Side-Chain Replacements in a Nanobody Directed at an Antibiotic Biosynthesis Monooxygenase

The target is an antibiotic biosynthesis monooxygenase from Undibacterium, and the chain studied may be one domain of it.

Target sequence: MFASGYYMTAELRIKDETRVDETLAALLKLASITRTEPGCRLFMLHQDVIDKQHLFLWEGWDNESALATHLAAPHTQTYFALDLTEVLLNVGTAALL

The starting binder is a nanobody of 116 residues: QVQLVESGGGLVRTGGSLRLSCAASGSRLFANAMKWYRQAPGLQREWIATIFSSGGTDYASSVEGRFTGSRENEETVYLYLNNLEPEDTAVYYCEVLIYGRAGTYWGQGTQVTVSS

Folding the sequences together gives this model.
């Protein structure tokens, strides 16, 4: 059950099939640091059970400002600079209760 | 490629009003919180407003109550500058952060000059 807040579902594709393990390690590191952000309620990485280059991020934030803070954070910017994944879908949602 | 263009600046007397616009061109922008900054001569760039993708807004205390941001659509936001003072004289910039891309994107700026 999701609490109120601003939620984000993203689909990612690992760009280089030879770097799947490296990319997963980088994303898990990003996730562990991201979960320490005060405004982060949820940050979960899931991998497609068949297509190992296809990933899902399940994110929960206190509000859009918390997401904007996360996008600007050094740990997030460092990950983006590695250019390891492509964003296929990025959708903000609100819980229907 | 994302491109940002600010417009609407100009010369105005103290107490006057202006409407600035920021237009982003390109594909759909992921996580497109669009921010307004200003830079007066000899000073550091100062954040003044954020317009979120939902249309929500947040303001610096220096401009709250006088400046109002709004979103026309995913590509265009406005900043209404009211009750302008000479201290508001600056180049006004917009900035966007894009989900999944390193760095931030900036426009070239639009000059606002407030005369006594």
């Amino acid at each position: 059950m999701f609490a109120s807040g601003y939620y984000m579902t993203a689909e990612l594709r690992i760009k280089d099939e030879t770097r799947v393990d490296e990319t997963l390690a980088a994303l898990l590191k990003l996730a562990s640091i991201t979960r320490t952000e005060p405004g982060c309620r949820l940050f979960m990485l899931h991998q497609d059970v068949i297509d190992k280059q296809h990933l899902f991020l399940w994110e929960g934030w206190d509000n859009e400002s918390a997401l904007a803070t996360h996008l600007a954070a050094p740990h997030t910017q460092t990950y983006f600079a590695l250019d390891l994944t492509e964003v296929l879908l990025n959708v903000g949602t609100a819980a229907l209760l | 490629q994302v491109q940002l263009v600010e417009s609407g600046g100009g010369l105005v007397r103290t107490g006057g009003s202006l409407r600035l616009s920021c237009a982003a061109s390109g594909s759909r922008l992921f996580a497109n919180a669009m921010k307004w900054y200003r830079q007066a001569p000899g000073l550091q760039r100062e954040w003044i407003a954020t317009i979120f993708s939902s249309g929500g807004t947040d303001y610096a205390s220096s401009v709250e109550g006088r400046f109002t941001g709004s979103r026309e659509n995913e590509e265009t936001v406005y900043l209404y500058l009211n009750n302008l003072e000479p201290e508001d004289t600056a180049v006004y910039y917009c900035e966007v952060l894009i989900y999944g891309r390193a760095g931030t994107y900036w426009g070239q700026g639009t000059q606002v000059t407030v005369s006594s």

Both chains are numbered sequentially, without an antibody numbering scheme. All structures are models, and every statement about binding rests on calculation rather than measurement.

The site spans helices and strands of the target. The helices present the acidic Glu64 and the nonpolar Leu67, Leu71 and Phe80, while the strands contribute Met8, Ala10, Glu59 and the stretch from Glu86 to Asn90. Initially, the binder's CDR1 loop lies against that stretch, CDR2 meets Glu64, and CDR3 touches both helices and strands. Each candidate is made from, and compared with, the best design so far, called the template.

(1) The replacement D58E in CDR2 is computed to be favorable. The binder's Asp58 has no persistent contact, whereas the longer Glu58 just reaches the target's Ser65. So marginal a contact does little to explain the gain. This candidate becomes the template.

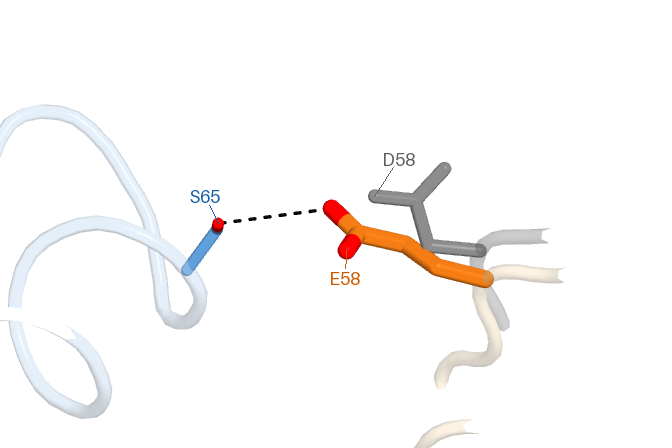
D58E is shown near Ser65, with the old side chain in gray, the new one in orange and the target in blue. Here and below, any dashes link polar atoms that lie close in one sampled model; the description keeps to bonds found in a majority of the models.

(2) With N32V, L97V and T104E, predicted affinity is higher, and all three are carried forward. In CDR1, Val32 keeps the contact that Asn32 makes with the target's Leu71 and adds Leu67, a plausible benefit of placing a nonpolar group against leucines. In CDR3, Val97 rests on Leu71, where Leu97 lies against the target's Ala68 and Ala72. Position 104 makes no lasting contact in either form, and the binder's Ser53 loses a hydrogen bond to the target's Tyr6. The gain cannot be assigned to one replacement.

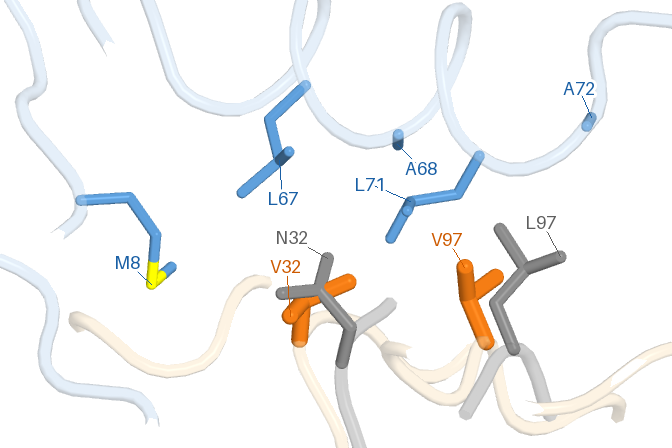
N32V and L97V are shown with the target's Leu67, Ala68, Leu71 and Ala72.

(3) Combining F30N, A31I and G56R leaves predicted affinity essentially unchanged. The binder's Phe30 covers the target's Val87, Leu89 and Asn90, but Asn30 retains only Asn90, and position 31 stays out of contact. Arg56 forms a salt bridge with the target's Glu64, while the binder's Ser53 and the backbone of Ser54 lose hydrogen bonds to it. The binder's Val97 and Tyr99 gain contacts with Ala68 and Met8, respectively. Gains and losses may cancel, and the template is retained.

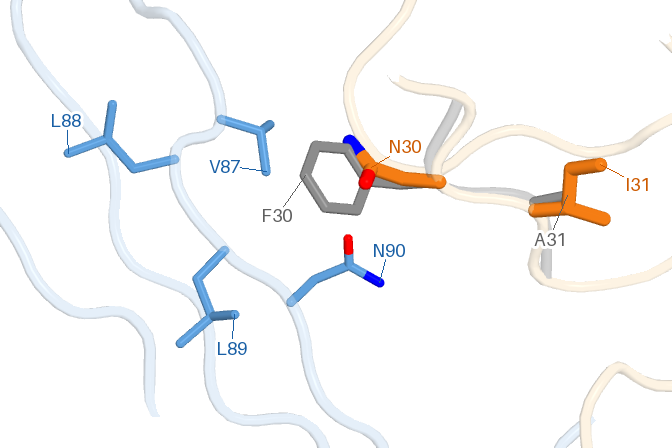
F30N and A31I are shown beside target residues Val87 to Asn90.

(4) The candidate carrying F52Y, I98S and Y99I is a much poorer predicted binder. Tyr52 preserves the packing of Phe52 on the target's Glu64 and Ser65, and position 98 remains peripheral. The conspicuous change is at position 99, where tyrosine contacts the target's Ala10, Glu59, Leu71, Val87 and Asn90 and hydrogen-bonds to Glu59. Isoleucine, shorter and without a hydroxyl, reaches only Met8 and Leu71. This is the likeliest cause, although it is not isolated.

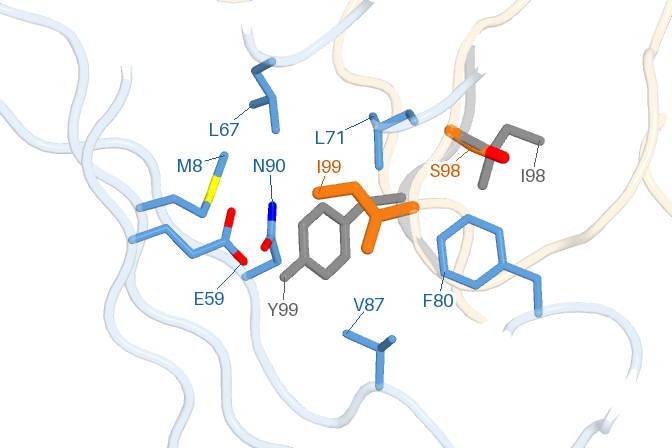
Y99I and I98S are shown with the target's Met8, Glu59, Leu71 and Val87.

(5) The set F30N, A31I and V97I is computed to be about neutral, so the template stands. Asn30 again gives up the target's Val87 and Leu89, Ile31 makes no steady contact, and Ile97 meets Leu71 as valine does. The binder's Tyr99 gains Met8, and its Ser53 loses a hydrogen bond to Glu64. Even without Arg56, losing the Phe30 ring appears tolerable.

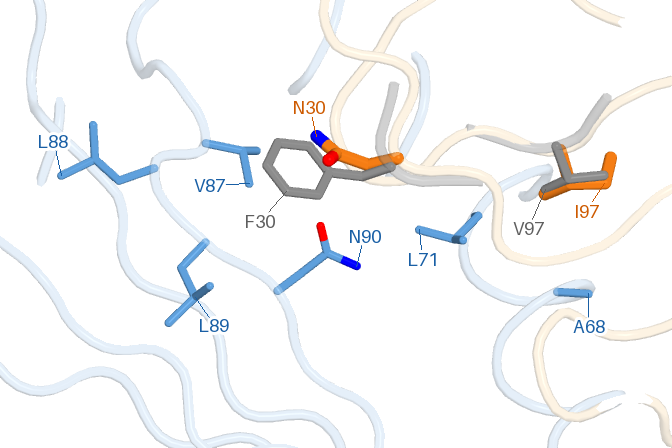
F30N and V97I are shown with the target's Leu71, Val87, Leu89 and Asn90.

(6) Together, R28S, F30Y and F52G are strongly disfavored by the calculation, which yields no reliable complex. In the template, Arg28 forms a salt bridge with the target's Glu86, Phe30 lies on the neighboring strand residues, and Phe52 rests on Glu64 and Ser65. Serine lacks the charge and glycine lacks the ring, so two separate supports are probably removed at once.

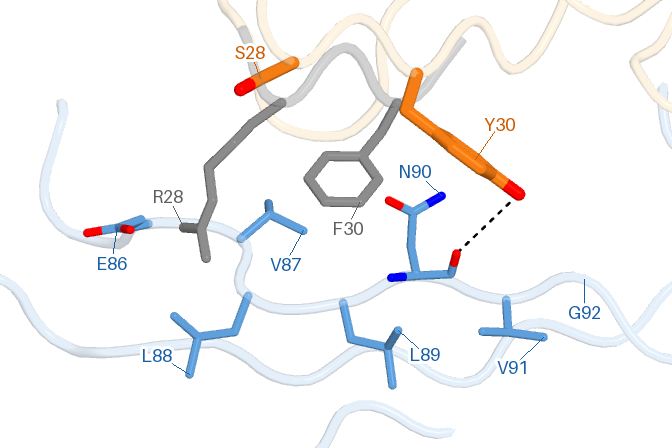
F30Y and R28S are shown along target residues Glu86 to Gly92.

(7) Predicted affinity is far lower with V32A, Y99F and G100S, and the binder cannot be placed with confidence. Phenylalanine keeps the ring of Tyr99 but cannot donate its hydrogen bond to the target's Glu59. Alanine offers less surface to Leu67 and Leu71, and serine adds a side chain where Gly100 skims Phe80 and Val87. Any of these could contribute.

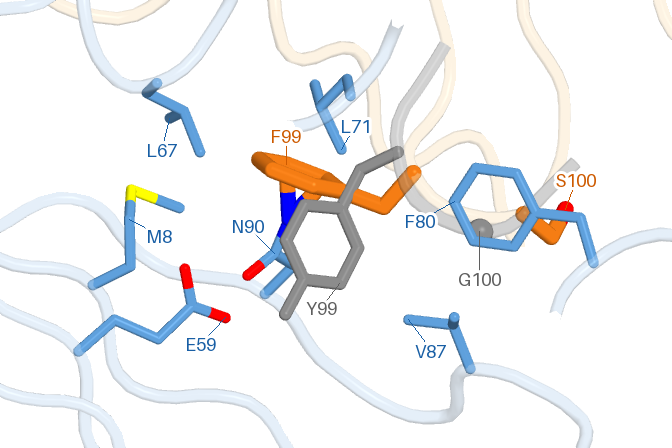
Y99F and G100S are shown with the target's Glu59, Leu71, Phe80 and Val87.

(8) The combination A31I, G56R and I98L gives a better predicted binder and becomes the template. Arg56 pairs with the target's Glu64, which glycine does not contact, again at the expense of hydrogen bonds from Ser53 and the Ser54 backbone. Ile31 remains out of contact, Leu98 only grazes Leu71 and Phe80 as Ile98 does, and the binder's Val97 gains Ala68. The salt bridge is an attractive explanation, but it also forms in the neutral third candidate, so retaining Phe30 or introducing Leu98 may matter too.

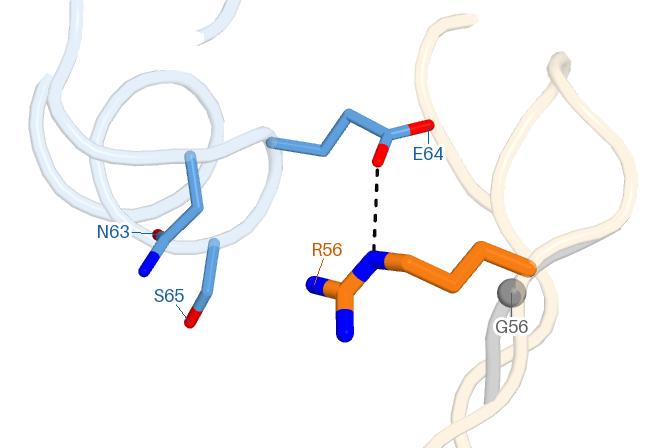
G56R is shown with the target's Asn63, Glu64 and Ser65.

(9) L98M, Y99D and G100I are jointly computed to be very unfavorable, and no dependable pose emerges. Aspartate removes the Tyr99 ring and would bring negative charge toward the target's Glu59, a likely mismatch. Positions 98 and 100 touch the target only lightly in the template, but isoleucine in place of glycine could also distort the loop.

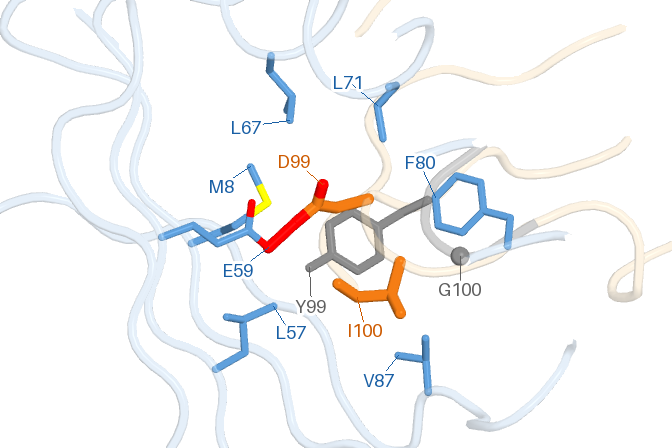
Y99D and G100I are shown with the target's Glu59, Leu71, Phe80 and Val87.

(10) F52H alone lowers predicted affinity sharply and leaves the binding pose uncertain. The binder's Phe52 lies against the target's Glu64 and Ser65. Although both are polar, the smaller and more polar histidine is no substitute, which suggests that the contact depends on a broad, nonpolar ring face.

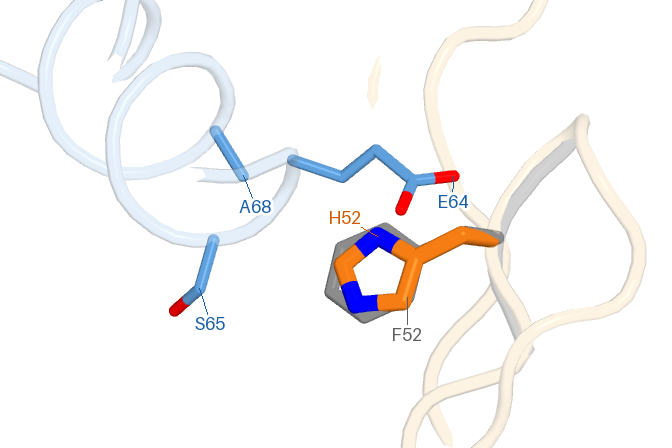
F52H, laid onto the template's pose, is shown with the target's Glu64, Ser65 and Ala68.

(11) The calculation strongly disfavors the candidate with F30Y, R56Y and G100Q, finding no convincing arrangement. Tyr56 cannot reproduce the salt bridge to the target's Glu64, Tyr30 adds a hydroxyl near Val87 and Leu89, and Gln100 needs more room than glycine near Phe80. Since earlier templates manage without Arg56, its loss is probably not the whole explanation.

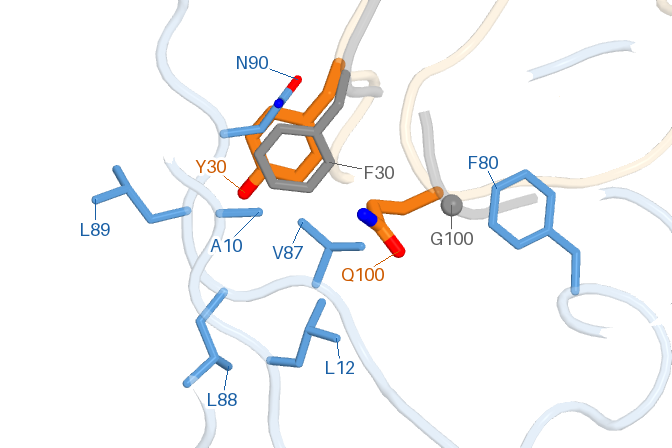
F30Y and G100Q, laid onto the template's pose, are shown with the target's Phe80, Val87 and Leu89.

(12) The single replacement G103A produces a much poorer predicted binder. The backbone of the binder's Gly103 hydrogen-bonds to the target's Gln77, whereas Ala103 holds no steady contact. Glycine permits backbone angles that other residues resist, so one added methyl group may be enough to reshape CDR3.

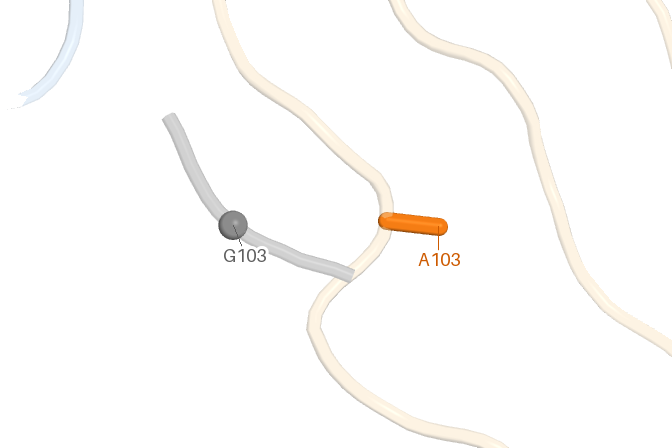
G103A is shown with the old binder laid onto the new pose and no target residue close enough to be drawn.

(13) With Y99W, R101S and A102I, predicted affinity falls steeply and no pose is well supported. Tryptophan is bulkier than Tyr99 and lacks its hydroxyl for the target's Glu59. Isoleucine may crowd Phe80 and Ala81, against which the binder's Ala102 fits, while Arg101 has only a glancing contact with Gln77 and Phe80 to lose.

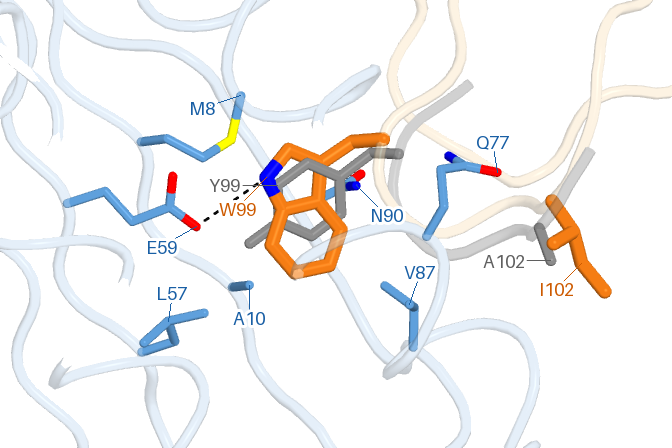
Y99W and A102I are shown with the target's Ala10, Glu59, Gln77 and Val87.

(14) The replacements S54F, R56G and R101K are computed to be unfavorable. Phe54 trades the serine's hydrogen bond to the target's Glu64 for packing on Tyr6 and Gly92, and Gly56 reduces the salt bridge to a faint contact. Lys101 is as peripheral as Arg101. The new packing apparently fails to repay the lost polar interactions.

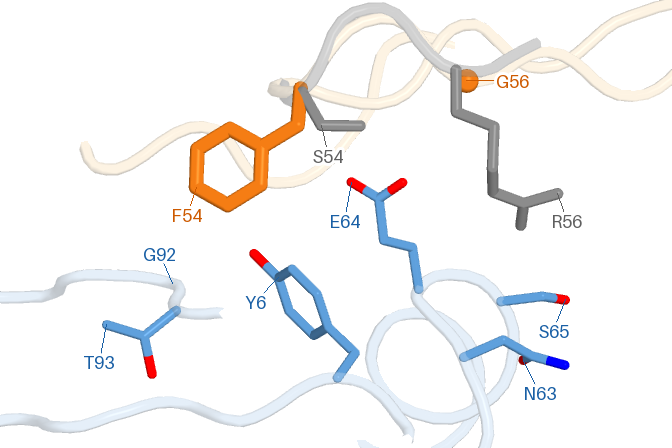
S54F and R56G are shown with the target's Tyr6, Glu64 and Gly92.

(15) A far poorer predicted binder, with no reliable pose, results from R28N, Y99K and G100M. Asn28 lacks the charge that pairs with the target's Glu86, and Met100 adds bulk near Phe80 and Val87. Lys99 could in principle pair with Glu59, but its flexible chain probably cannot replace the ring's packing.

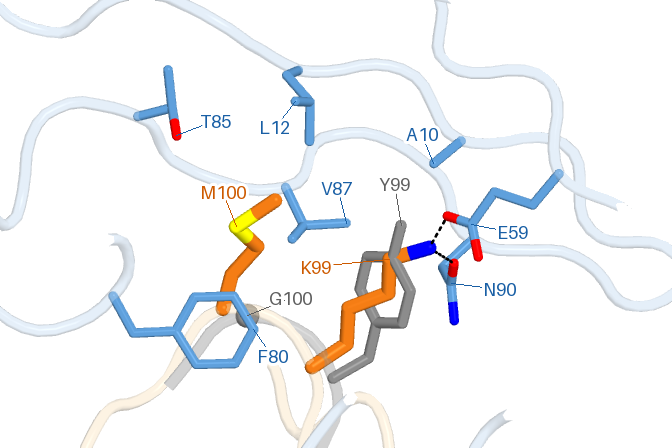
Y99K and G100M are shown with the target's Ala10, Glu59, Phe80 and Val87.

(16) S54E, L98K and Y99G are heavily disfavored by the calculation, and the complex is again poorly defined. Glycine deletes the whole Tyr99 side chain. In the template's arrangement, Glu54 would face the like charge of the target's Glu64, and Lys98 would bring charge near Leu71 and Phe80. All three are plausible liabilities.

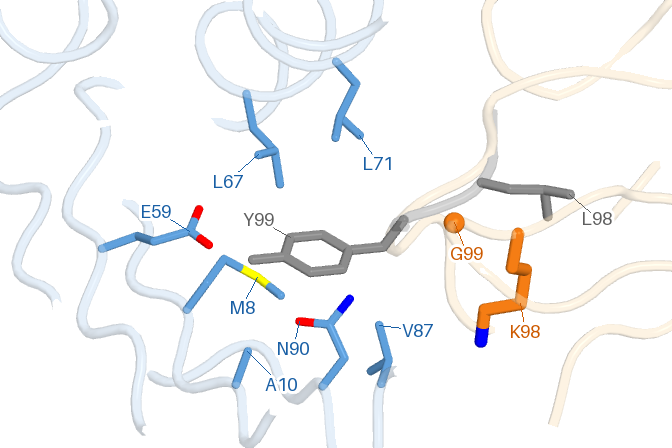
Y99G and L98K are shown with the target's Met8, Glu59, Leu71 and Val87.

(17) Predicted affinity is much lower for S54A, V97T and Y99V. Val99 retains the target's Leu71 and Asn90 but loses Ala10, Val87 and Glu59, and Thr97 keeps Leu71 but loses Ala68. The Ala54 backbone and the binder's Ser53 hydrogen-bond to Glu64, while the Arg56 salt bridge disappears. The added hydrogen bonds do not seem to offset these losses.

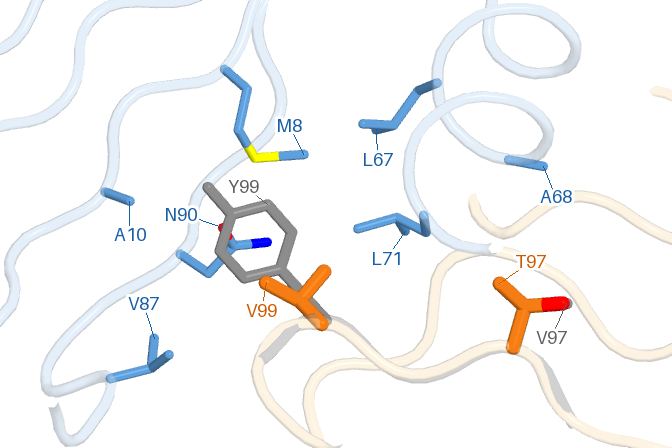
Y99V and V97T are shown with the target's Ala10, Ala68, Leu71 and Val87.

The eighth candidate is the best overall. It carries A31I, N32V, G56R, D58E, L97V, I98L and T104E, has a confidently modelled interface, and is a far better predicted binder than the starting nanobody.

Final sequence: QVQLVESGGGLVRTGGSLRLSCAASGSRLFIVAMKWYRQAPGLQREWIATIFSSGRTEYASSVEGRFTGSRENEETVYLYLNNLEPEDTAVYYCEVVLYGRAGEYWGQGTQVTVSS

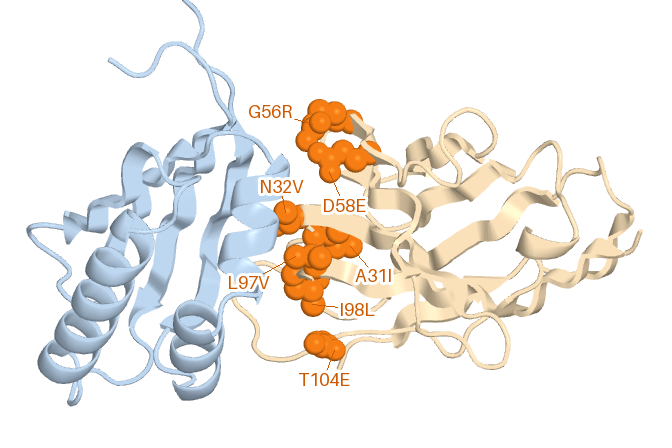
The final complex is shown with the target in pale blue, the binder in pale orange and the side chains that differ from the start as orange spheres.

Against this target, the predictions favor a tyrosine at binder position 99, with its ring among nonpolar residues and its hydroxyl available to the target's Glu59. Every candidate that replaces it is far poorer in the calculation, although each carries other changes as well. Single replacements give the most direct support to the binder's Phe52, against Glu64 and Ser65, and to Gly103, whose backbone meets Gln77. On weaker evidence, small residues are also favored at CDR3 positions 100 and 102.

Around this core, the predictions favor aliphatic side chains such as valine at binder positions 32 and 97, facing the target's Leu67, Ala68 and Leu71. They also favor complementing its acidic residues, with Ser54 and Arg56 at Glu64 and Arg28 at Glu86, and prefer glutamate to aspartate at position 58. Phe30 covers the strand in the best design, but asparagine is tolerated there. The changes to avoid are replacing Tyr99, giving up the Phe52 ring, adding side chains to the CDR3 glycines at 100 and 103, and stripping Glu64 of its polar partners.